# A nanobody against an Alcanivorax glutaredoxin domain

The surface in question is the C-terminal helix of a glutaredoxin domain-containing protein from Alcanivorax, together with the strands beside it. It mixes hydrophobic side chains with polar and charged ones. The binder is a nanobody with three variable loops, CDR1 to CDR3. All structures and binding effects here are inferred by computation, not observed.

Target sequence: MKRLVTKWKRWFQGSDSPALGRSPAQQRTLDQAGENLTLFFFPSCPFCRKVLREIEHMQLTIECRNIRQDVGARDALKAGGGRTTVPCLLISEGEQVQWLYESSDIVRFLRAWSASVLSG

Starting nanobody: QVQLQESGGGLVQSGGSLRLSCAASRNSFSVMDFGWYRQAPGNQRELVASISLLFRTNYVDSVKGRFTISRDIAENTVYLQMNSLNPEDTAVYYCKGEDPTLSPPEDYWGKGTQVTVSS

The predicted pose of the binder on its target:
């Protein structure tokens, strides 16, 4: 099931950041692994912006769903995660589905996740 | 510090099922790797199953197809579903957590839960 790409994701996909020291193969690996992640947010939320800035800094490609513009996203968040609180990161790996709340926890997870994906 | 508490052990007949739970104190659950280990009397503690923060799982050959490890971030809990149990599965089962984001990395162990499989 495909999700809409947010303006944050598209805007950043036009940027190149050699300061991260990633090869194109490493970036493709991250982009592919990132297909398993979905961020639920709305643009004016300060905690969501904290997560979005981290995604931007690390140049991750993650689907972002705006719960104030996408009723399906809000319904999915409530039904799956149990709360409509944002930010929330949906982690889908095979048949395992996890809902991670709290911006600080999401940032810490993304840092550990990206490092683990790149190391192998 | 992370604290791990196992539960769900007990006495079960051969062919039966049990589900072990390992509840972690909050903090670092989502970034940790977890494993279930077991120790029968007179034996060394051995790995049974593991699950990484990327949800990659591994199983010892003797439990493949019978045991399933999973994790639930919302509940800060790791599970071991044990099906088709036999008397050779009798052991104390321990949950181990590893936080690779620390330097040096830290390992945490639960106190264990007894699983006894009768014939």

Residues are numbered sequentially along each chain, not by an antibody scheme. Each variant makes a swap in the working design, the best so far, and is compared with it. At the outset, the nanobody cannot be placed on the target with confidence.

## The binder's loops and the target's helix

Problem: Sort S28T into one of three predicted bins: stronger binder, weaker binder, or no change.

Solution: No change is predicted. Threonine adds a methyl group to the binder's Ser28 in CDR1 and keeps the hydroxyl. The placement stays uncertain, and the starting sequence remains the working design.

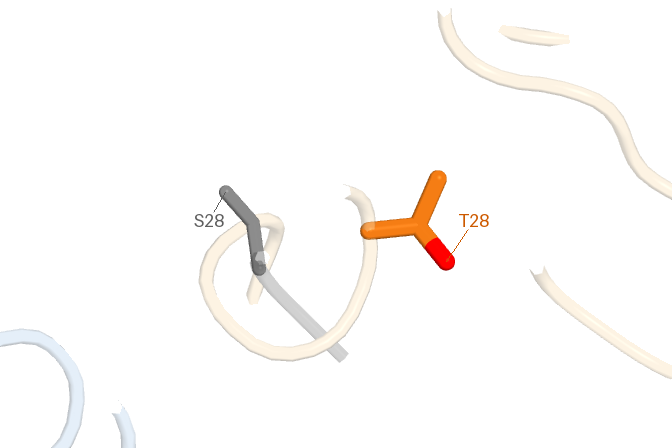
S28T, with the old binder laid onto the new pose and no target residue near enough to draw; close-ups show the old side chain in gray, the new in orange and target residues in blue. In every panel, a dashed line is a polar contact in that particular model; the description keeps to bonds found in a majority of the models.

Problem: In predicted binding, is T101E an improvement or a regression?

Solution: A regression. A longer, negatively charged side chain replaces the binder's Thr101 in CDR3. Neither version docks reliably, so no contact can explain the decline. Threonine stays.

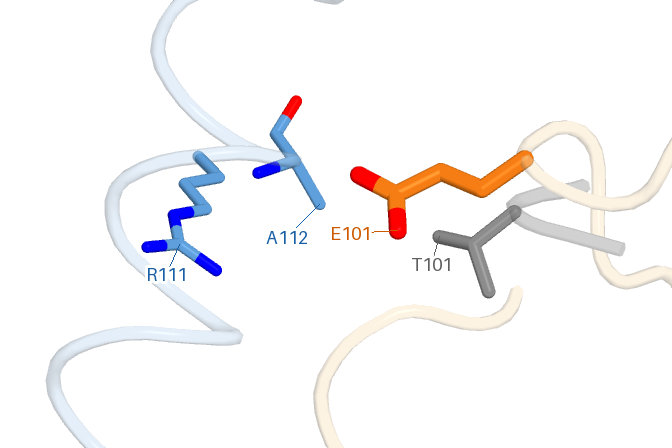
T101E with target Arg111 and Ala112.

Problem: Does M32F improve predicted binding?

Solution: Yes, by a large margin. With phenylalanine replacing the binder's Met32 in CDR1, the nanobody gains a credible pose. Yet Phe32 has no lasting contact with the target, so the benefit is probably indirect: a rigid ring may support the loop better than flexible methionine. M32F enters the working design.

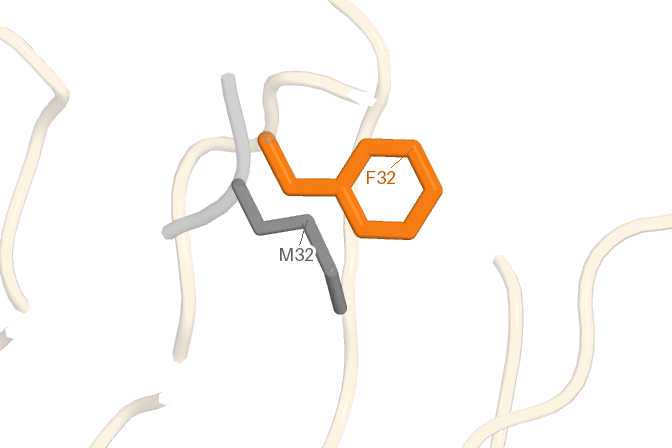
M32F, with no target residue near enough to draw.

Problem: Does L53F represent an improvement in modelled binding?

Solution: No, a severe regression. The binder's Leu53 in CDR2 rests against Phe109 and Ala112 on the target helix. With phenylalanine there, the pose becomes uncertain again. The site probably fits a branched aliphatic side chain but cannot accommodate a larger, flat ring. Leucine stays.

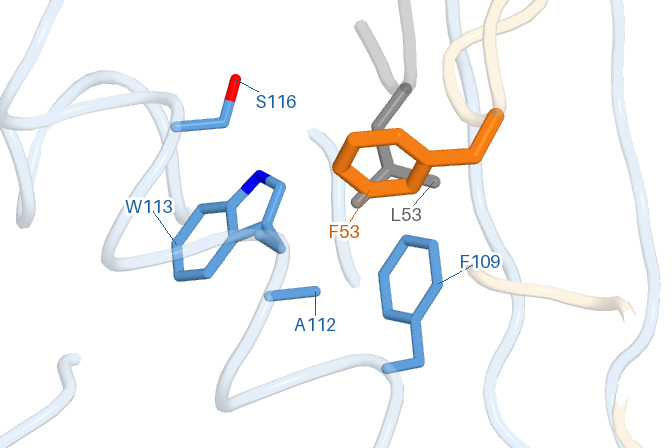
L53F with target Phe109, Ala112, Trp113 and Ser116.

Problem: Assume F29N is introduced. Is binding predicted to drop?

Solution: No, it is predicted to rise. The binder's Phe29 in CDR1 lies against target Leu100, Asp105 and Arg108, with a backbone hydrogen bond to Arg108. Asn29 only grazes Arg108, and the binder's Val31 loses target Phe109.

The gains come farther along the helix. The binder's Asp33 now hydrogen-bonds to target Ser116, its Leu53 also meets Ser116, and its Pro100 reaches target Ala115. Removing the phenyl ring seems to let the nanobody settle into a better position. F29N joins M32F in the working design.

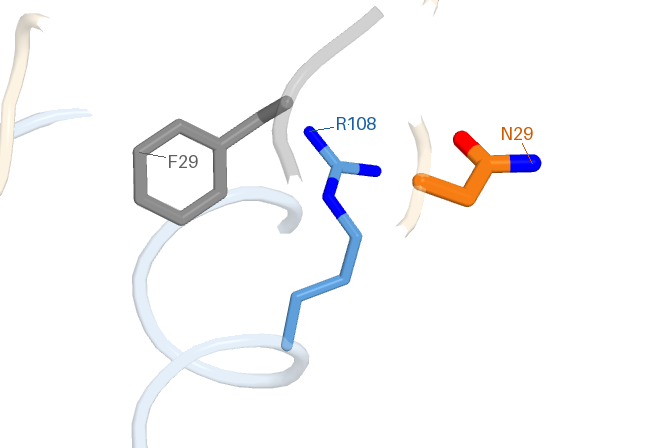
F29N with target Arg108, the old binder laid onto the new pose.

## Around target Ser116 and the edges of the site

Problem: Is D33E predicted to give a stronger binder, a weaker binder, or no change?

Solution: No change. Glutamate lengthens the binder's Asp33 in CDR1 by one carbon, and its carboxylate still hydrogen-bonds to target Ser116. The binder's Leu53 loses touch with that serine, at no evident cost. The working design keeps aspartate.

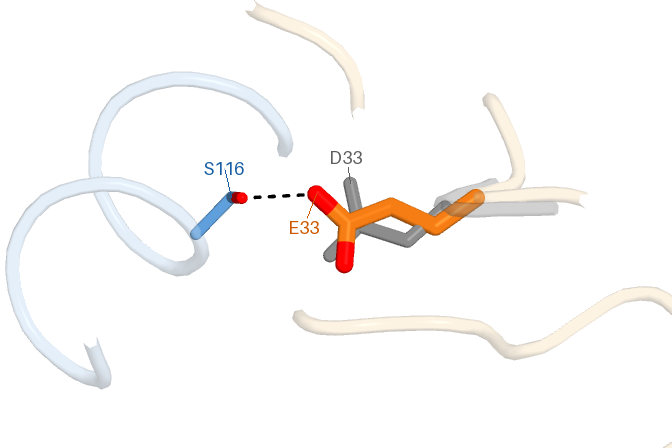
D33E with target Ser116.

Problem: In computed binding, is E106V an improvement or a regression?

Solution: Neither; it performs on par. The binder's Glu106 in CDR3 has no consistent contact with the target, and neither does valine. Trading charge for hydrophobicity probably matters little away from the interface. The swap is not kept.

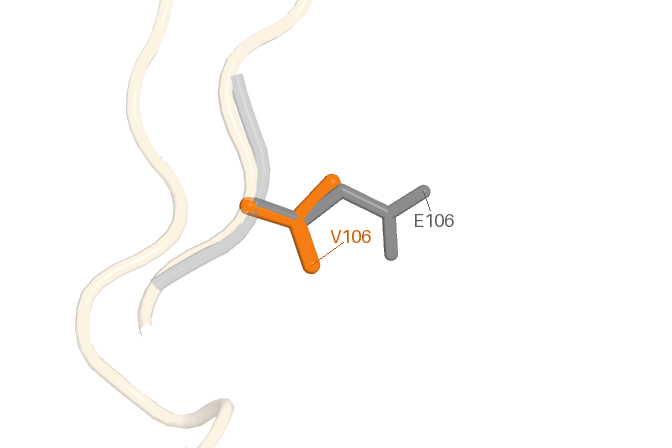
E106V, with no target residue near enough to draw.

Problem: Does D33Y improve predicted binding?

Solution: No, it makes it much worse. Tyrosine keeps the hydrogen bond from binder position 33 to target Ser116 and also leans against that residue. The binder's Arg56 even gains a salt bridge with target Glu93.

However, the binder's Leu53, Leu54 and Pro100 lose target Ser116, Val117 and Ala115, respectively. The bulky ring probably pries neighbouring loops off the helix, a cost that the new contacts do not repay. Asp33 stays.

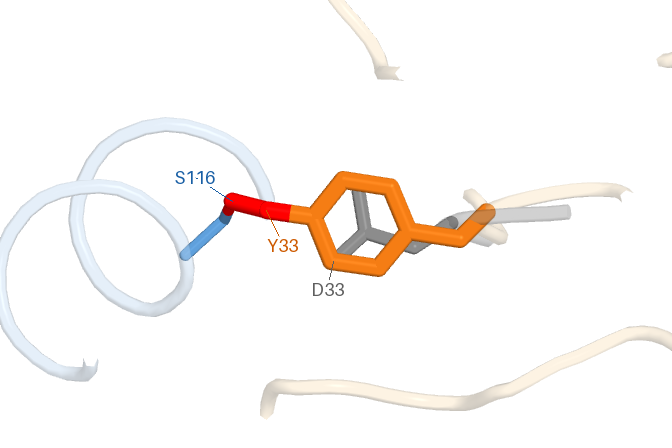
D33Y with target Ser116.

Problem: Does N29H represent an improvement in modelled binding?

Solution: No; it is neither better nor worse. Histidine at binder position 29 brushes target Arg108 as lightly as asparagine does. This peripheral spot seems to accept either polar side chain, and Asn29 is retained.

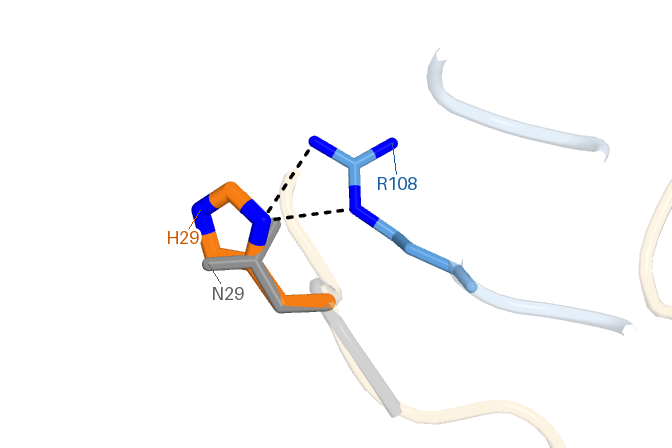
N29H with target Arg108.

## The target's strands and the end of its helix

Problem: Assume F55N is introduced. Is binding predicted to drop?

Solution: Yes, it is predicted to drop sharply. The binder's Phe55 in CDR2 spreads across Glu93, Gln96 and Gln98 on the target's strands. Asparagine reaches only Gln96, and the binder's Val31 also loses target Ala112. These strand residues have polar tips, but their carbon stems can support a ring, which a small amide probably cannot replace. Phe55 stays.

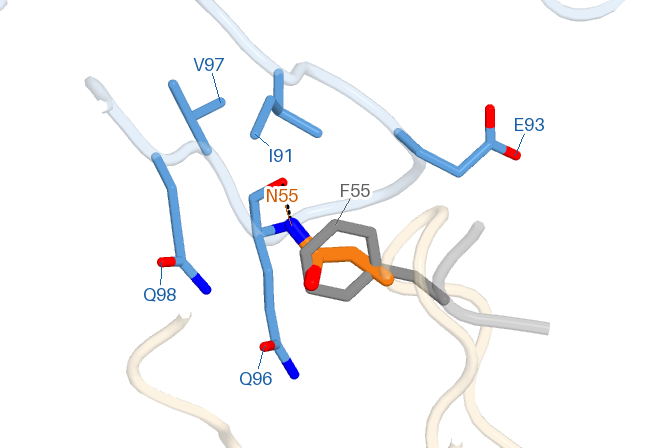
F55N with target Ile91, Glu93, Gln96, Val97 and Gln98.

Problem: Sort L54I by predicted effect: stronger binder, weaker binder, or no change.

Solution: No change. The binder's Leu54 in CDR2 contacts target Trp113 and Val117. Isoleucine, equal in size but branched nearer the backbone, keeps Trp113 and gives up Val117. Similar hydrophobic bulk seems to serve about equally well. The swap is set aside.

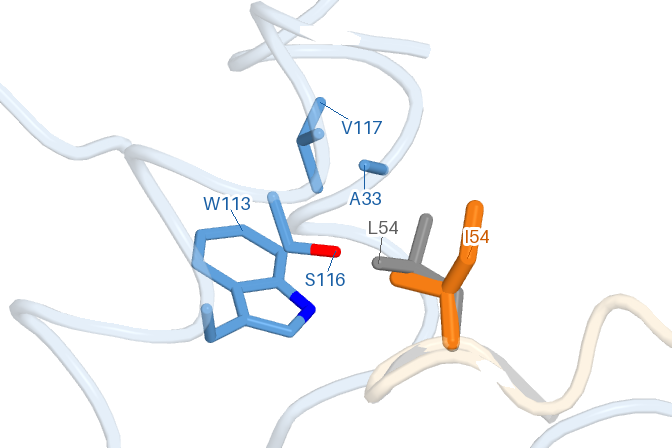
L54I with target Ala33, Trp113, Ser116 and Val117.

Problem: In predicted binding, is D33R an improvement or a regression?

Solution: A large regression. Arginine at binder position 33 loses the hydrogen bond to target Ser116 and finds no stable partner. The binder's Phe32 now meets target Ala115 and Ser116, but its Val31 leaves target Arg108 and Ala112, and its Leu53 leaves Ser116. A long, positive side chain appears to shift CDR1 out of place. Aspartate stays.

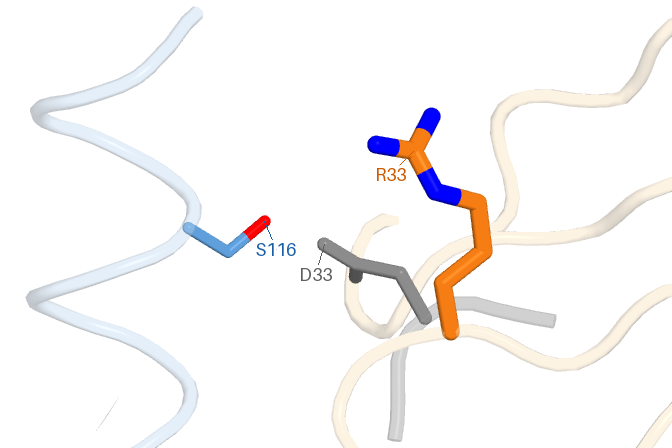
D33R with target Ser116.

Problem: Does L54Y improve predicted binding?

Solution: Yes. Where the binder's Leu54 touches target Trp113 and Val117, tyrosine lies against Ser116 and Val117. Its broad ring may cover the end of the helix better, with a hydroxyl that tolerates exposure to water. Contact with Trp113 is evidently dispensable at this position. The working design becomes M32F+F29N+L54Y.

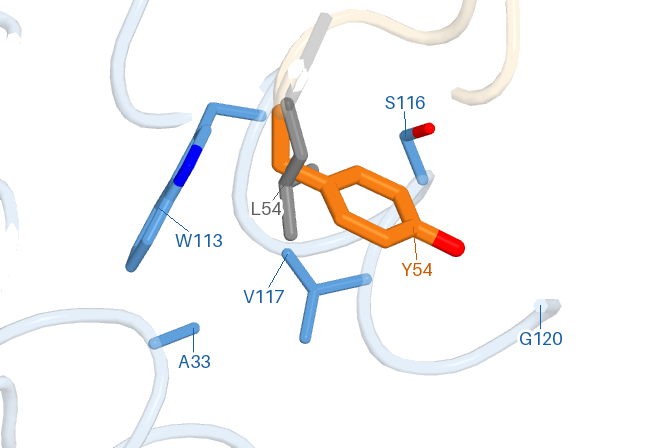
L54Y with target Ala33, Trp113, Ser116, Val117 and Gly120.

## CDR1 and CDR2 across the helix and strands

Problem: Does N29R represent an improvement in computed binding?

Solution: No; it is about the same. In place of asparagine's glancing contact, arginine at binder position 29 brings a positive charge close to target Arg108. Repulsion might be expected, but flexible side chains at the rim can be screened by water, which may explain the tolerance. Asn29 stays.

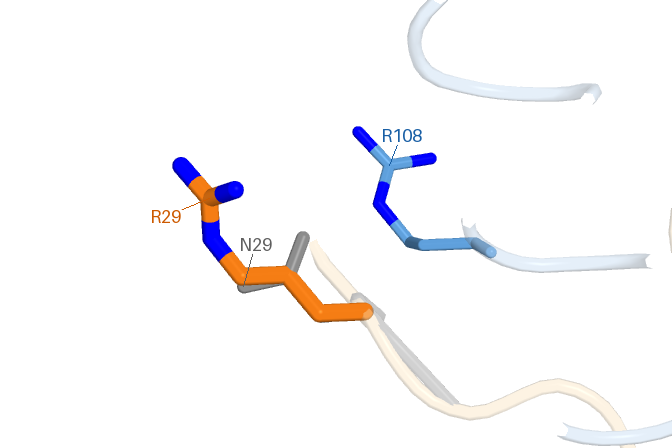
N29R with target Arg108.

Problem: Assume D33R is introduced now that the binder carries Tyr54. Is binding predicted to drop?

Solution: Yes, it is predicted to drop steeply. With Asp33 the binder hydrogen-bonds to target Ser116; with arginine it has no dependable pose at all. Since tyrosine also fares badly here while glutamate is tolerated, excess bulk, loss of the negative charge or both may be responsible. Asp33 is kept.

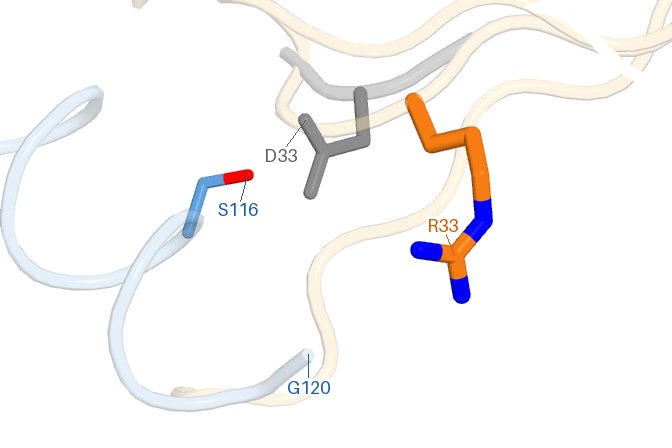
D33R with target Ser116 and Gly120.

Problem: Which predicted bin fits F55I: stronger binder, weaker binder, or no change?

Solution: A much weaker binder. In the working design, the binder's Phe55 spans target Ile91, Glu93, Gln96 and Gln98. Isoleucine holds only Glu93, and the binder's Thr101 also loses target Arg111. Hydrophobicity alone appears insufficient without the reach and flat face of the ring. Phenylalanine stays.

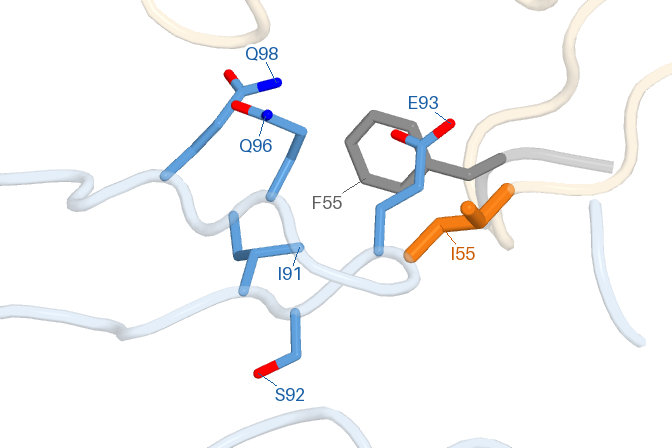
F55I with target Ile91, Ser92, Glu93, Gln96 and Gln98.

Problem: In modelled binding, is F55V an improvement or a regression?

Solution: A large regression. Valine at binder position 55 likewise keeps target Glu93 while giving up Ile91, Gln96 and Gln98. No other contact is lost, which points to coverage of the strands as the main cause. The swap is dropped.

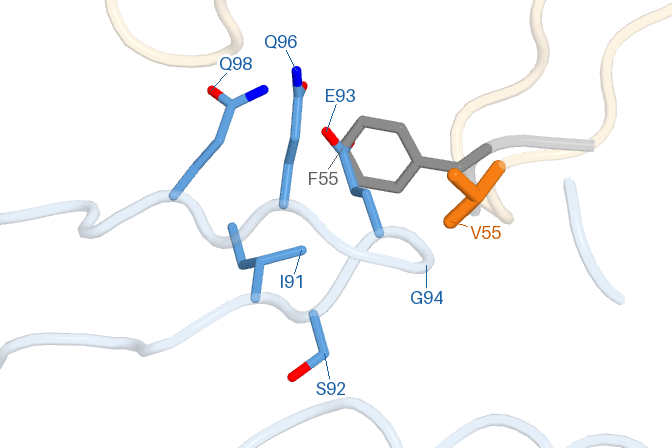
F55V with target Ile91, Ser92, Glu93, Gly94, Gln96 and Gln98.

Problem: Does V31L improve predicted binding?

Solution: No, it is roughly neutral. The binder's Val31 in CDR1 sits against target Arg108 and Ala112. The longer leucine keeps both and adds Phe109, while the binder's Thr101 loses target Arg111. The gain and loss may offset each other. Valine stays.

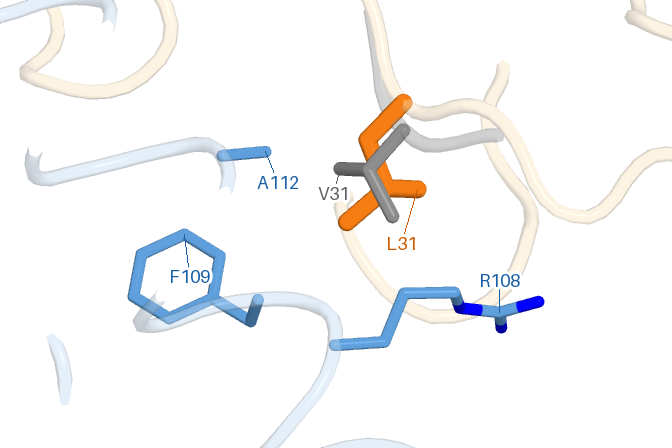
V31L with target Arg108, Phe109 and Ala112.

Problem: Does S52G represent an improvement in predicted binding?

Solution: No, a severe regression. The binder's Ser52 in CDR2 only just reaches target Ser116, and glycine has no persistent contact. So small a loss does not explain the result. Glycine may loosen the loop that presents the binder's Leu53, Tyr54 and Phe55. Serine stays.

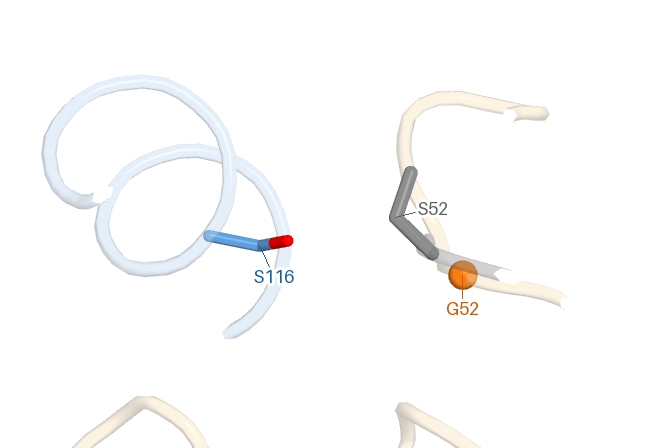
S52G with target Ser116.

## The whole interface

The best design overall is M32F+F29N+L54Y. It is predicted to bind far better than the starting nanobody, and its interface is modelled with confidence.

Final nanobody: QVQLQESGGGLVQSGGSLRLSCAASRNSNSVFDFGWYRQAPGNQRELVASISLYFRTNYVDSVKGRFTISRDIAENTVYLQMNSLNPEDTAVYYCKGEDPTLSPPEDYWGKGTQVTVSS

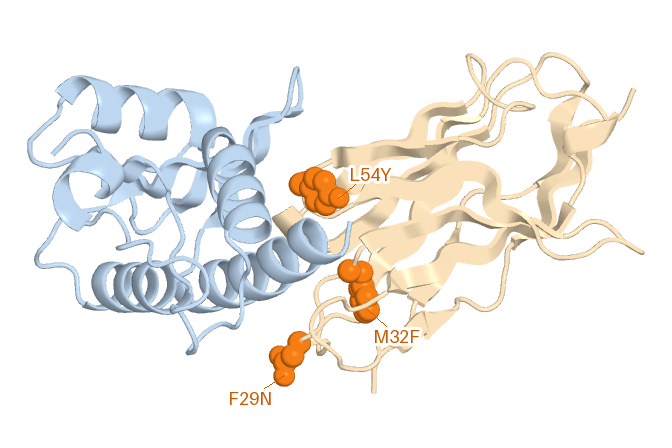
The final complex, with the target in pale blue, the binder in pale orange and the side chains that differ from the start as orange spheres.

The predictions favor a binder that covers both helix and strands, chiefly through CDR2. They favor leucine at binder position 53, against target Phe109, Ala112, Trp113 and Ser116, and tyrosine at 54, over target Ser116 and Val117. Position 55 calls for the broad ring of phenylalanine across target Ile91, Glu93, Gln96 and Gln98. Ser52 and Phe32 seem to support the binder's loops from behind.

In CDR1, the predictions favor an acidic residue at 33 to hydrogen-bond with target Ser116, and valine or leucine at 31 against target Arg108 and Ala112. Position 29 accepts asparagine, histidine or arginine.

Other modelled contacts complete the site. The binder's Pro100 and Thr101 cover target Arg111, Ala112, Ala115 and Ser116 between them, and its Arg56 hydrogen-bonds to the backbone of target Gly120. Its framework residues Arg71 and Ile73 make backbone hydrogen bonds to target Gln98, with Ile73 also resting on target Ile91, Gln98 and Phe109. Of these binder positions only 101 is varied, before a reliable pose exists, so their preferences remain largely open.

On the binder, the predictions argue against phenylalanine at 29 or 53, tyrosine or arginine at 33, glycine at 52, smaller nonaromatic side chains at 55 and, more tentatively, glutamate at 101.